A tyrosine projecting from a helix of ThiS, a bacterial thiamine biosynthesis protein, sat at the centre of the site engaged by this antibody Fv. Every structure described here, and every gain, loss or absence of change, was estimated by computation rather than measured.

Target sequence: MKLTVKLIGPLIYEGGFSEKALTLPGPMTAGELSAYVKIDKKRPTIITRNGKAVAAGDQLKDGDRVVISHIYSGG

Starting Fv: VH: QVQLVQSGAEVKKPGASVKVSCKAFGYTFTDHVIHWVRQAPGQGLEWVGWILPNSGNTKYAQKFQGRVTMTRDTSISTAYMELSRLRSDDTAVYYCARVDDLDGQLYLAVWGQGTMVTVSS VL: DIQMTQSPSSVSASVGDRVTIACRASQDVGTDVNWYQQRPGKAPQLLIYAASRLQSGVPSRFSGSGSGTDFTLTINSLQPEDFATYYCQQFSDLPFTFGGGTKLEIK

Computed backbone of the complex, before any changes:
């Protein structure tokens, strides 16, 4: 499965990239992708799939553009 | 008070290497990413790369890949940038800058004073 | 690489004038744009982060706006100390790129 992943802000330092085309070993949810790119599970994030927010359990599809950003309380 | 203090000016010949230091004061050195940015005389700002002082992990602009090495010594709160195989177009002021993060918004608020590196034969 | 195009490259203005400097990104950078002031012989200093947020200690005559690809820095009521070069920078995509600069000269 091939995806494009974009990391926002400080997540760029955690992942070591800002945007990357990935070939995944198989089907993944949004939460599994976040772990696959080494984002700490304890860090609250918003994940969008093709511009729409998704839950961690939502399935990703071949060709998706996934954006991962950090959530800050109050801000 | 938070500040970054850089090593003094350097004059080098083509083919040599230079190592610039950046000592951090007034904050926990391992808590902030350090960027290196250069400026040729009369020109704009150019991003060279970054180092995470905690892990030592680096990222370099492709233009410098293979010629630049960024390191740090956490025991003296100091970051380093070494540029090898110098050529005349490497003549620039080299800055270190600390990344600040406010609610996921990144910026370079604290800059070193700059280190002039002159490469001439 | 995301190209940051600043205009104008230089501007000459009088004390008290309103000056607007533009920065255009070659692709969408959201609001991940910072503005820096560099006085002659000095290191850059942060003015604006996140496109529109004023850094602590920066005078209120400075403001920023924009999102996506088009950004502006505005100086209301220009002061003599505002003689400097101004740079935008995107912080969205590697490599983190700067605009070419706008030199503000005071008449």

Numbering runs sequentially along each chain, not by an antibody scheme. In the starting model, VH Val33, Trp50, Leu52, Val99 and Leu106 surrounded target Tyr13, and VH His35 hydrogen-bonded to it. VL Leu94 and Phe96 met target Ile12, while VL Ser92 and Asp93 engaged target Lys6.

## Candidate 1

VL Phe91Thr replaced a CDR-L3 ring that only grazed target Ile12 and Tyr13. It was predicted to be deleterious, and the starting design remained the current lead. The complex could not be modelled reliably. With so little direct contact, the ring may have served to support neighbouring loops, a job for which threonine is probably too small.

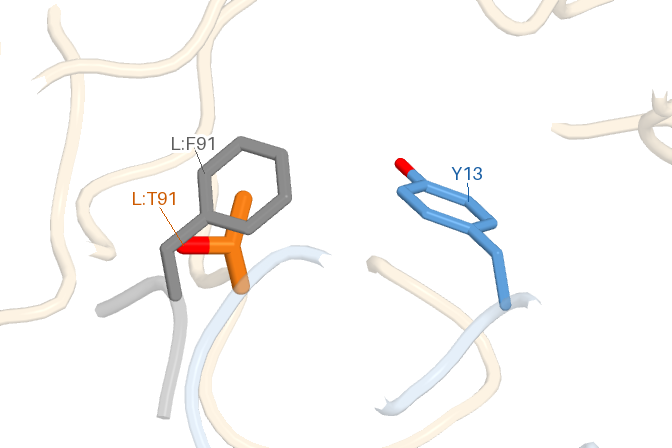
VL Phe91Thr beside target Tyr13, with the old side chain gray, the new one orange and the target blue. Each close-up shows one of several predicted models, with close polar atoms joined by dashes; only those that persist from model to model count as bonds in the text.

## Candidate 2

VH Leu52Lys altered a CDR-H2 residue lying against target Tyr13. This candidate was expected to be a stronger binder and became the current lead. Lysine kept the packing and added a hydrogen bond to the tyrosine's backbone. Its long hydrocarbon stem probably stood in for leucine while its amine reached a carbonyl oxygen.

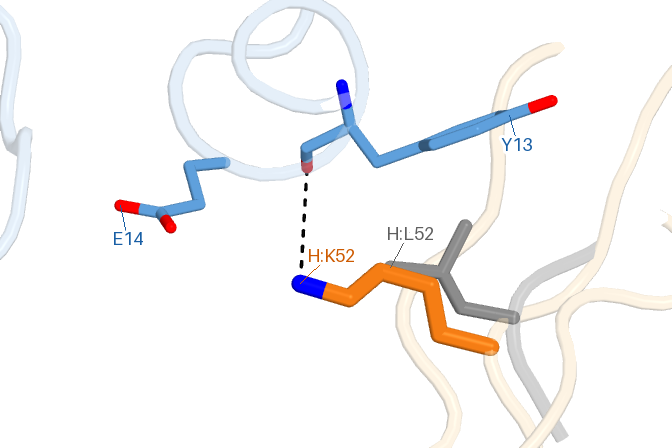
VH Leu52Lys with target Tyr13 and Glu14.

## Candidate 3

VH Asn54Tyr and VL Val29Ile, at positions without steady target contact, accompanied VL Phe91Tyr at the fringe of target Ile12 and Tyr13. The combination was predicted to be strongly deleterious and was dropped. VH Asp101 gained contact with target Pro10, but VH Trp50 left target Ile12, and VH Lys52 and Lys59 lost their hydrogen bonds to the target backbone at Tyr13 and Gly16. The harm therefore seemed indirect, perhaps a shift in how CDR-H2 sat.

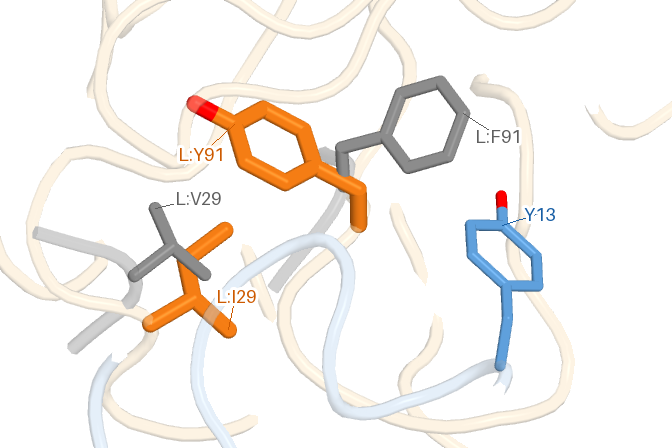
VL Phe91Tyr and Val29Ile with target Tyr13.

## Candidate 4

VL Val29Ile and Phe91Tyr returned, joined by VH Asp103Asn, where aspartate rested on target Tyr72, and VL Ser92Asn, where serine hydrogen-bonded to target Lys6. A much weaker binder was expected, so the lead stood. Both asparagines kept their predecessors' contacts. VH Asp101 reached target Pro10 and VL Asp93 bonded to target Ser18, but the salt bridge to target Lys6 disappeared, as did the contact between VH Trp50 and target Ile12. The two repeated substitutions were suspects, though neither was isolated.

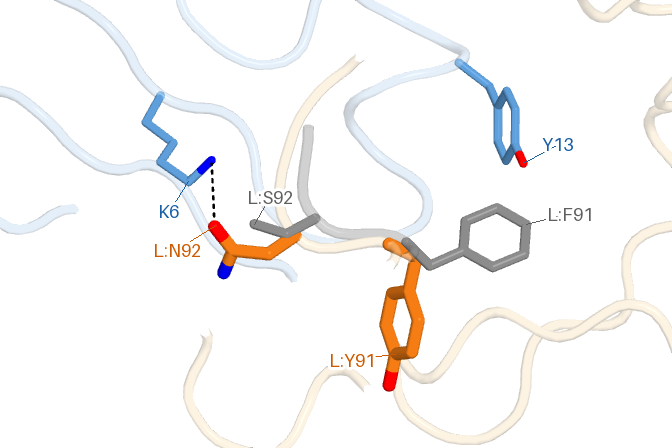
VL Ser92Asn and Phe91Tyr with target Lys6 and Tyr13.

## Candidate 5

VL Asp32Glu, Ser92Asn and Asp93Leu came together. VL Asp32 had no steady partner, VL Ser92 bonded to target Lys6, and VL Asp93 formed a salt bridge with that lysine while lying close to target Glu19. The set was predicted to be beneficial and was carried into the current lead.

VL Asn92 retained a hydrogen bond to the lysine, VL Glu32 brushed target Ile8 and Gly9, and VL Leu93 made only light contact. Relief of the repulsion from target Glu19 may have outweighed the lost salt bridge, although no single substitution could be credited.

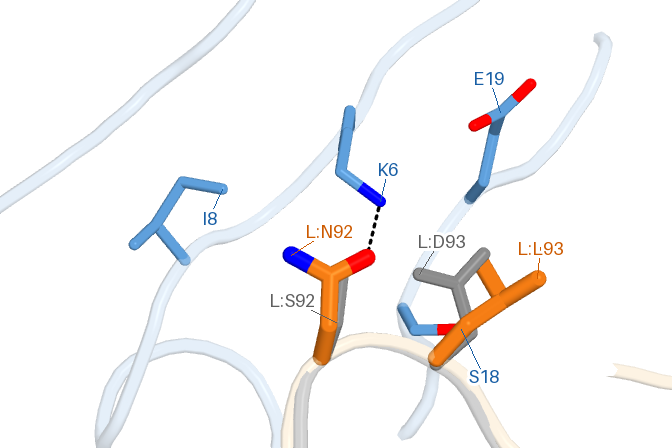
VL Ser92Asn and Asp93Leu with target Lys6, Ile8, Ser18 and Glu19.

## Candidate 6

VH Gly104Ile and Leu106His were combined with VL Asn92Glu and Leu94Asn. In CDR-H3, the glycine skimmed target Gly9, Pro10 and Tyr72, and the leucine covered target Gly9, Pro10 and Tyr13. VL Asn92 bonded to target Lys6, while VL Leu94 nestled against target Ile12, Phe17 and Ser18. The candidate was expected to be a far weaker binder and was discarded. No dependable pose emerged, plausibly because both leucines had given way to polar residues on largely nonpolar surfaces.

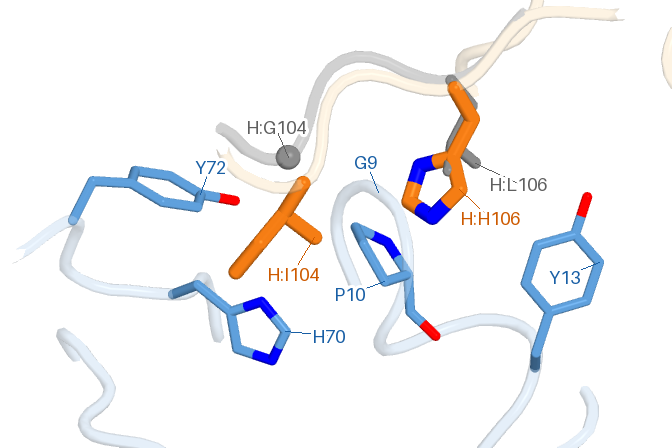
VH Gly104Ile and Leu106His, overlaid on the earlier pose, with target Gly9, Pro10, Tyr13, His70 and Tyr72.

## Candidate 7

VH His35Tyr, Lys52Leu and Leu106Asn all changed neighbours of target Tyr13, the first two of which hydrogen-bonded to it. Together they were predicted to be highly deleterious, and none was kept. The binding geometry was uncertain. Crowding at VH 35, loss of the amine at VH 52 and poorer nonpolar cover at VH 106 could each have contributed.

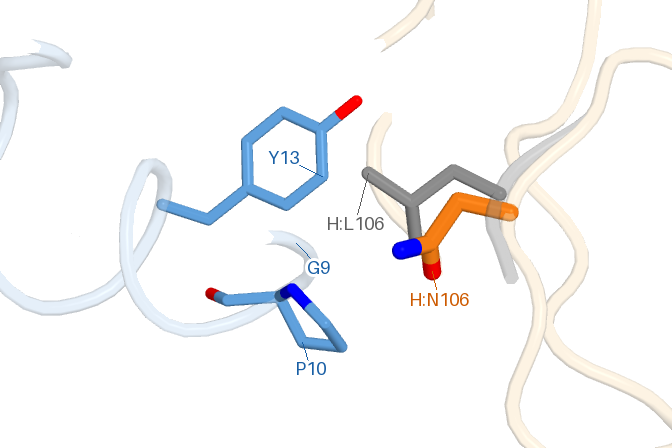
VH Leu106Asn, overlaid on the earlier pose, with target Gly9, Pro10 and Tyr13.

## Candidate 8

VH Asp31Ser removed a CDR-H1 charge that had no lasting contact with the target. The substitution was predicted to be neutral and was not adopted. Serine found no partner either, suggesting that this position lay outside the working interface.

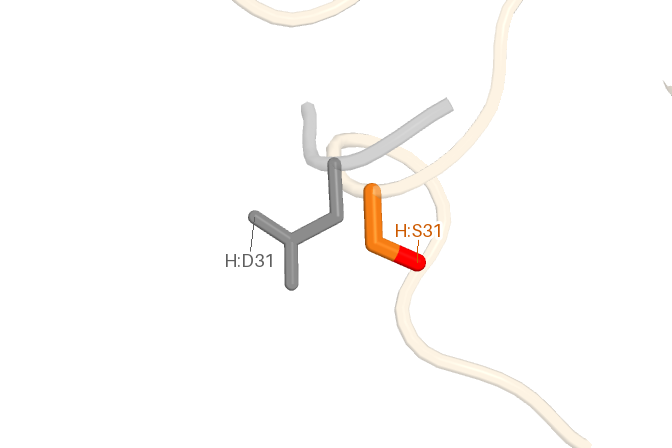
VH Asp31Ser, with no target residue near enough to be drawn.

## Candidate 9

VH Lys52Asn and Leu106Phe altered two residues pressed against target Tyr13, while VL Leu93Asp restored the acid near target Lys6 and Glu19. This was expected to be a much weaker binder, leaving the lead unchanged. New contacts could not be assigned with confidence. Asparagine may have been too short to replace lysine, phenylalanine too bulky against the helix, or aspartate repelled by the glutamate.

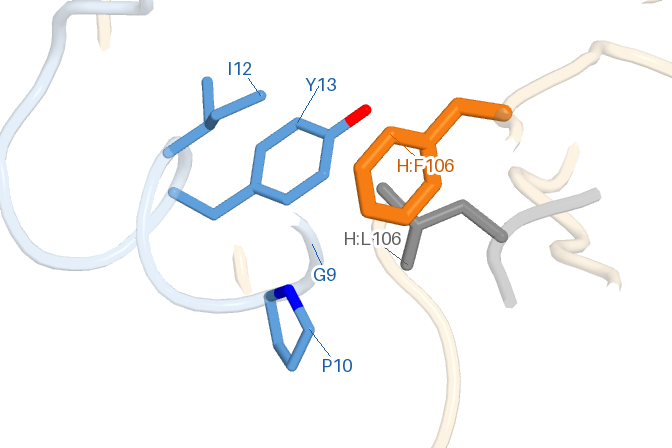
VH Leu106Phe with target Gly9, Pro10, Ile12 and Tyr13.

## Candidate 10

The same VH pair, Lys52Asn and Leu106Phe, was tried with VL Phe96Thr, which removed a ring from target Ile12. The set was predicted to be severely deleterious and was rejected without yielding a trustworthy pose. The repeated result cast suspicion on the VH pair, though uncovering the isoleucine could also have been costly.

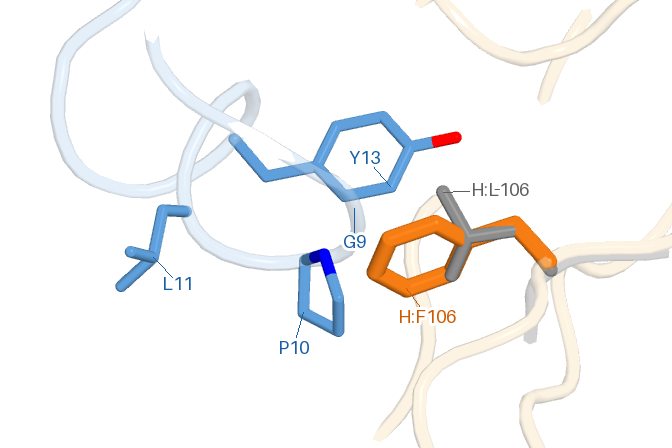
VH Leu106Phe, overlaid on the earlier pose, with target Gly9, Pro10, Leu11 and Tyr13.

## Candidate 11

VH Val33Phe enlarged a CDR-H1 side chain touching target Tyr13. On its own, it was predicted to be strongly deleterious, so valine stayed. Phenylalanine still met the tyrosine, but VH Lys52 lost both its packing and its hydrogen bond there. The larger ring apparently displaced a useful neighbour from a pocket that was already full.

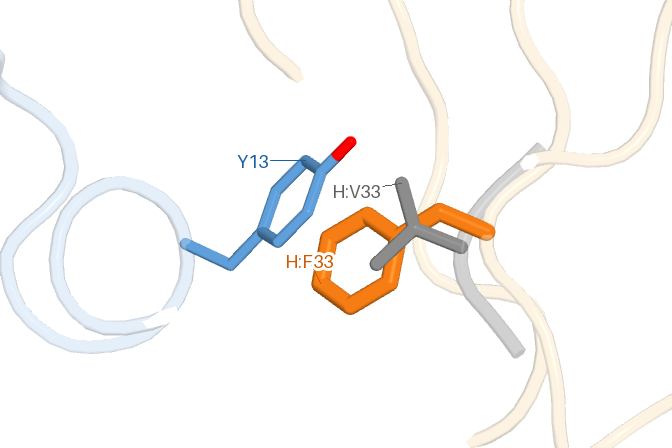
VH Val33Phe beside target Tyr13.

## Candidate 12

VH Trp50Met replaced the ring spanning target Ile12 and Tyr13, and VL Asn92Ser and Leu93Asp restored the starting residues near target Lys6. A far weaker binder was expected, and the lead was retained. The model gave no reliable arrangement. Flexible methionine probably could not reproduce tryptophan's broad face, and the reversions may have surrendered an earlier gain.

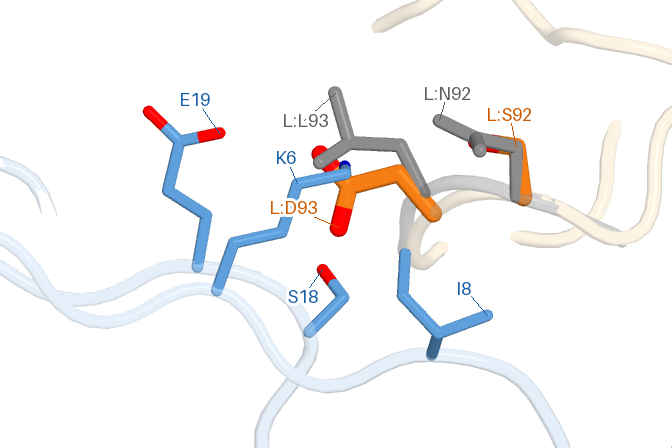
VL Asn92Ser and Leu93Asp, overlaid on the earlier pose, with target Lys6, Ile8, Ser18 and Glu19.

## Candidate 13

VH Lys52Pro removed a hydrogen-bond partner of target Tyr13. With it came VL Glu32Asp, near target Ile8 and Gly9, and VL Asn92Asp and Leu93Asp, beside target Lys6. The combination was predicted to be highly deleterious and was set aside. Its pose remained unresolved, but proline cannot supply lysine's hydrogen bond, and adjacent aspartates may have been unwelcome near target Glu19.

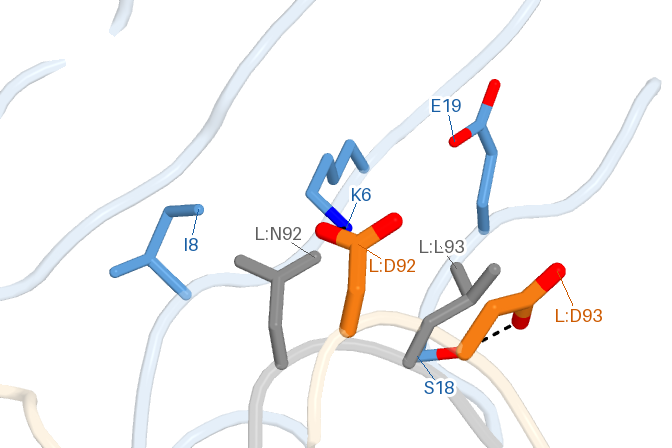
VL Asn92Asp and Leu93Asp with target Lys6, Ile8, Ser18 and Glu19.

## Candidate 14

VH Gly104Leu and Leu106Tyr enlarged the CDR-H3 residues over target Gly9 and Pro10, while VL Gln55Ala changed one with no steady contact. The result was expected to be a much weaker binder and was not kept. VH Tyr106 lay on target Pro10 and Tyr72, giving up leucine's contacts with target Gly9 and Tyr13, and VH Leu104 found no stable partner. VL Glu32 gained a bond to the target Gly9 backbone and VL Phe96 reached target Tyr13, but these apparently did not make up for a poorer CDR-H3 fit.

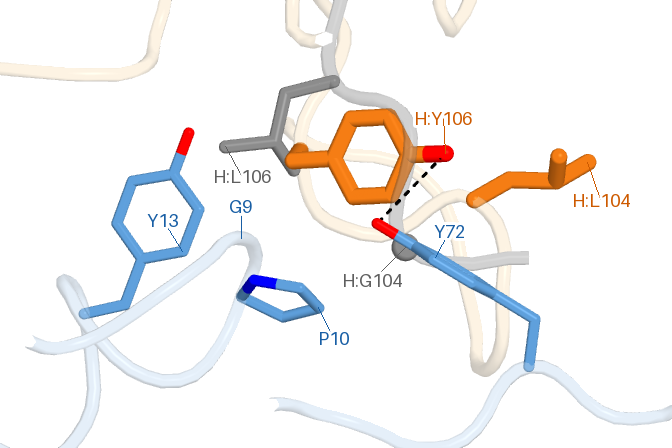
VH Leu106Tyr and Gly104Leu with target Gly9, Pro10, Tyr13 and Tyr72.

## Candidate 15

VL Glu32Ile, Asn92Ser and Leu93Lys changed residues facing the target around Lys6, Ile8 and Glu19, and VL Phe96Gly deleted the side chain against target Ile12. These were predicted to be severely deleterious, and the lead held. No convincing complex was obtained. A cavity left by the ring was a plausible cause, and any benefit of a positive charge near target Glu19 could not be judged.

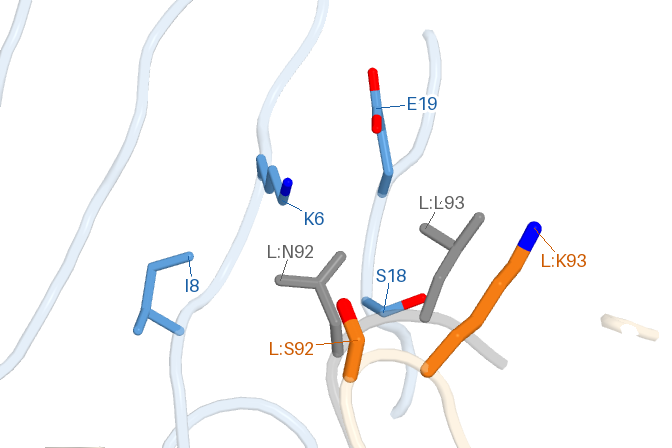
VL Asn92Ser and Leu93Lys with target Lys6, Ile8, Ser18 and Glu19.

## Candidate 16

VH Leu106Phe, over target Gly9, Pro10 and Tyr13, and VL Asn92Leu, at target Lys6, joined VH Leu108Phe and VL Gln55Ala, both at positions without steady contact. Expected to be a far weaker binder, the candidate was dropped. Its placement was uncertain, but the result again fitted a poor tolerance for rings at VH 106. Leucine at VL 92 also offered no side-chain hydrogen bond.

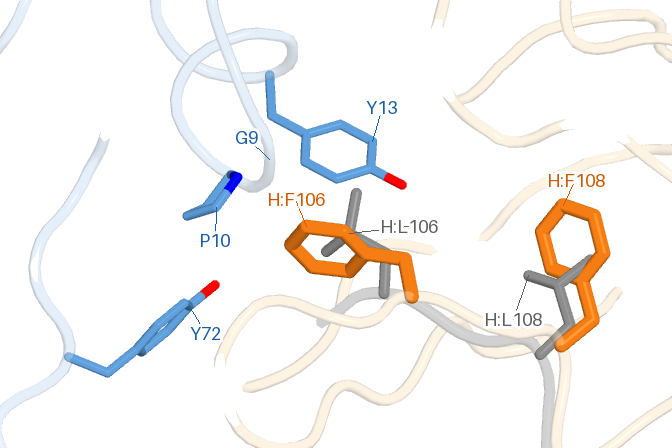
VH Leu106Phe and Leu108Phe with target Gly9, Pro10, Tyr13 and Tyr72.

## Candidate 17

VH Trp50Phe shrank the ring on target Ile12 and Tyr13, while VH Asp103Ile and Gly104Asp changed the loop beside target Tyr72. The set was predicted to be strongly deleterious and went no further. VH Phe50 held the Tyr13 contact but lost Ile12, VH Ile103 only grazed target Tyr72, and VH Asp104 lightly touched target Pro10, His70 and Tyr72. Thinner packing in both places was the likely cost.

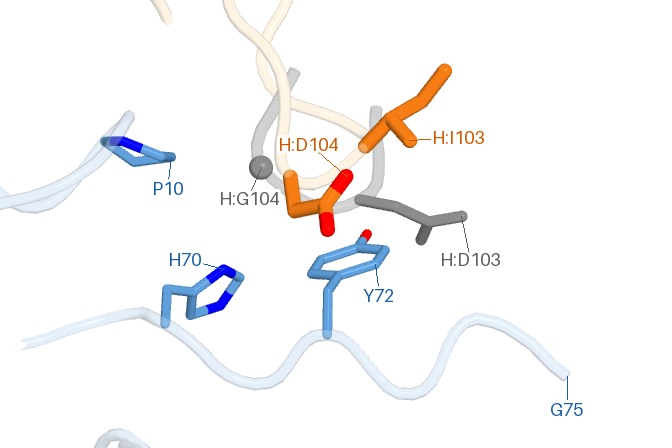
VH Gly104Asp and Asp103Ile with target Pro10, His70, Tyr72 and Gly75.

## Candidate 18

VH Lys59Tyr, Asp101Glu and Leu108Phe were combined with VL Phe91Tyr. VH Lys59 had bonded to the target Gly16 backbone, VH Asp101 had skimmed target Pro10, VH Leu108 had no steady contact, and VL Phe91 had grazed target Ile12 and Tyr13. The candidate was expected to be a stronger binder and became the current lead.

VH Tyr59 now lay against target Gly16, and VH Glu101 packed against target Pro10. Glycine leaves room for a flat ring and glutamate reaches farther than aspartate, so added packing may explain the gain, though the credit could not be divided. VH Phe108 and VL Tyr91 made no steady target contact. The presence of VL Tyr91 here suggested that the losses in candidates 3 and 4 depended on other substitutions or on the background.

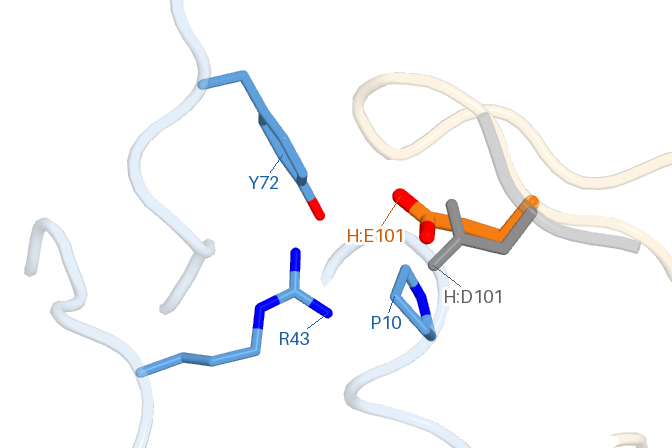
VH Asp101Glu with target Pro10, Arg43 and Tyr72.

## The resulting design

Candidate 18 was the best overall and was expected to be a much stronger binder than the starting Fv. It carried VH Leu52Lys, Lys59Tyr, Asp101Glu and Leu108Phe, with VL Asp32Glu, Phe91Tyr, Ser92Asn and Asp93Leu, and its interface was modelled with confidence.

Final sequence: VH: QVQLVQSGAEVKKPGASVKVSCKAFGYTFTDHVIHWVRQAPGQGLEWVGWIKPNSGNTYYAQKFQGRVTMTRDTSISTAYMELSRLRSDDTAVYYCARVDELDGQLYFAVWGQGTMVTVSS VL: DIQMTQSPSSVSASVGDRVTIACRASQDVGTEVNWYQQRPGKAPQLLIYAASRLQSGVPSRFSGSGSGTDFTLTINSLQPEDFATYYCQQYNLLPFTFGGGTKLEIK

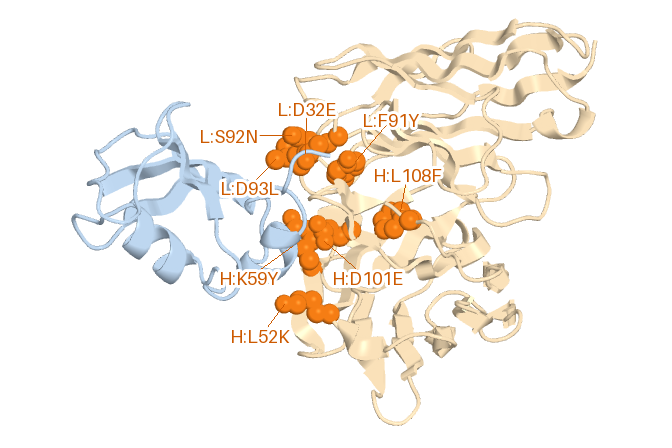
The whole final complex, with the target pale blue, the binder pale orange and side chains that differ from the start as orange spheres.

## What the predictions favored

The predictions favored a snug pocket for target Tyr13, built from VH Val33, His35, Trp50, Lys52, Val99 and Leu106. Single substitutions gave the clearest guidance: keep VH 33 small, give VH 52 a long side chain that can both pack and donate a hydrogen bond, and retain a ring at VL 91.

Evidence from combined substitutions was less direct. It favored broad hydrophobic cover for target Ile12 from VH Trp50, VL Leu94 and VL Phe96, a neutral hydrogen-bond partner for target Lys6 at VL 92, and an uncharged residue at VL 93. At the rim, the best model placed VH Tyr59 on target Gly16 and VH Glu101 on target Pro10. Changes to avoid, each seen only alongside others, were aromatic or polar replacements for VH Leu106, a side chain at VH Gly104, smaller residues at VH 50 or VL 96, and acidic residues near target Glu19.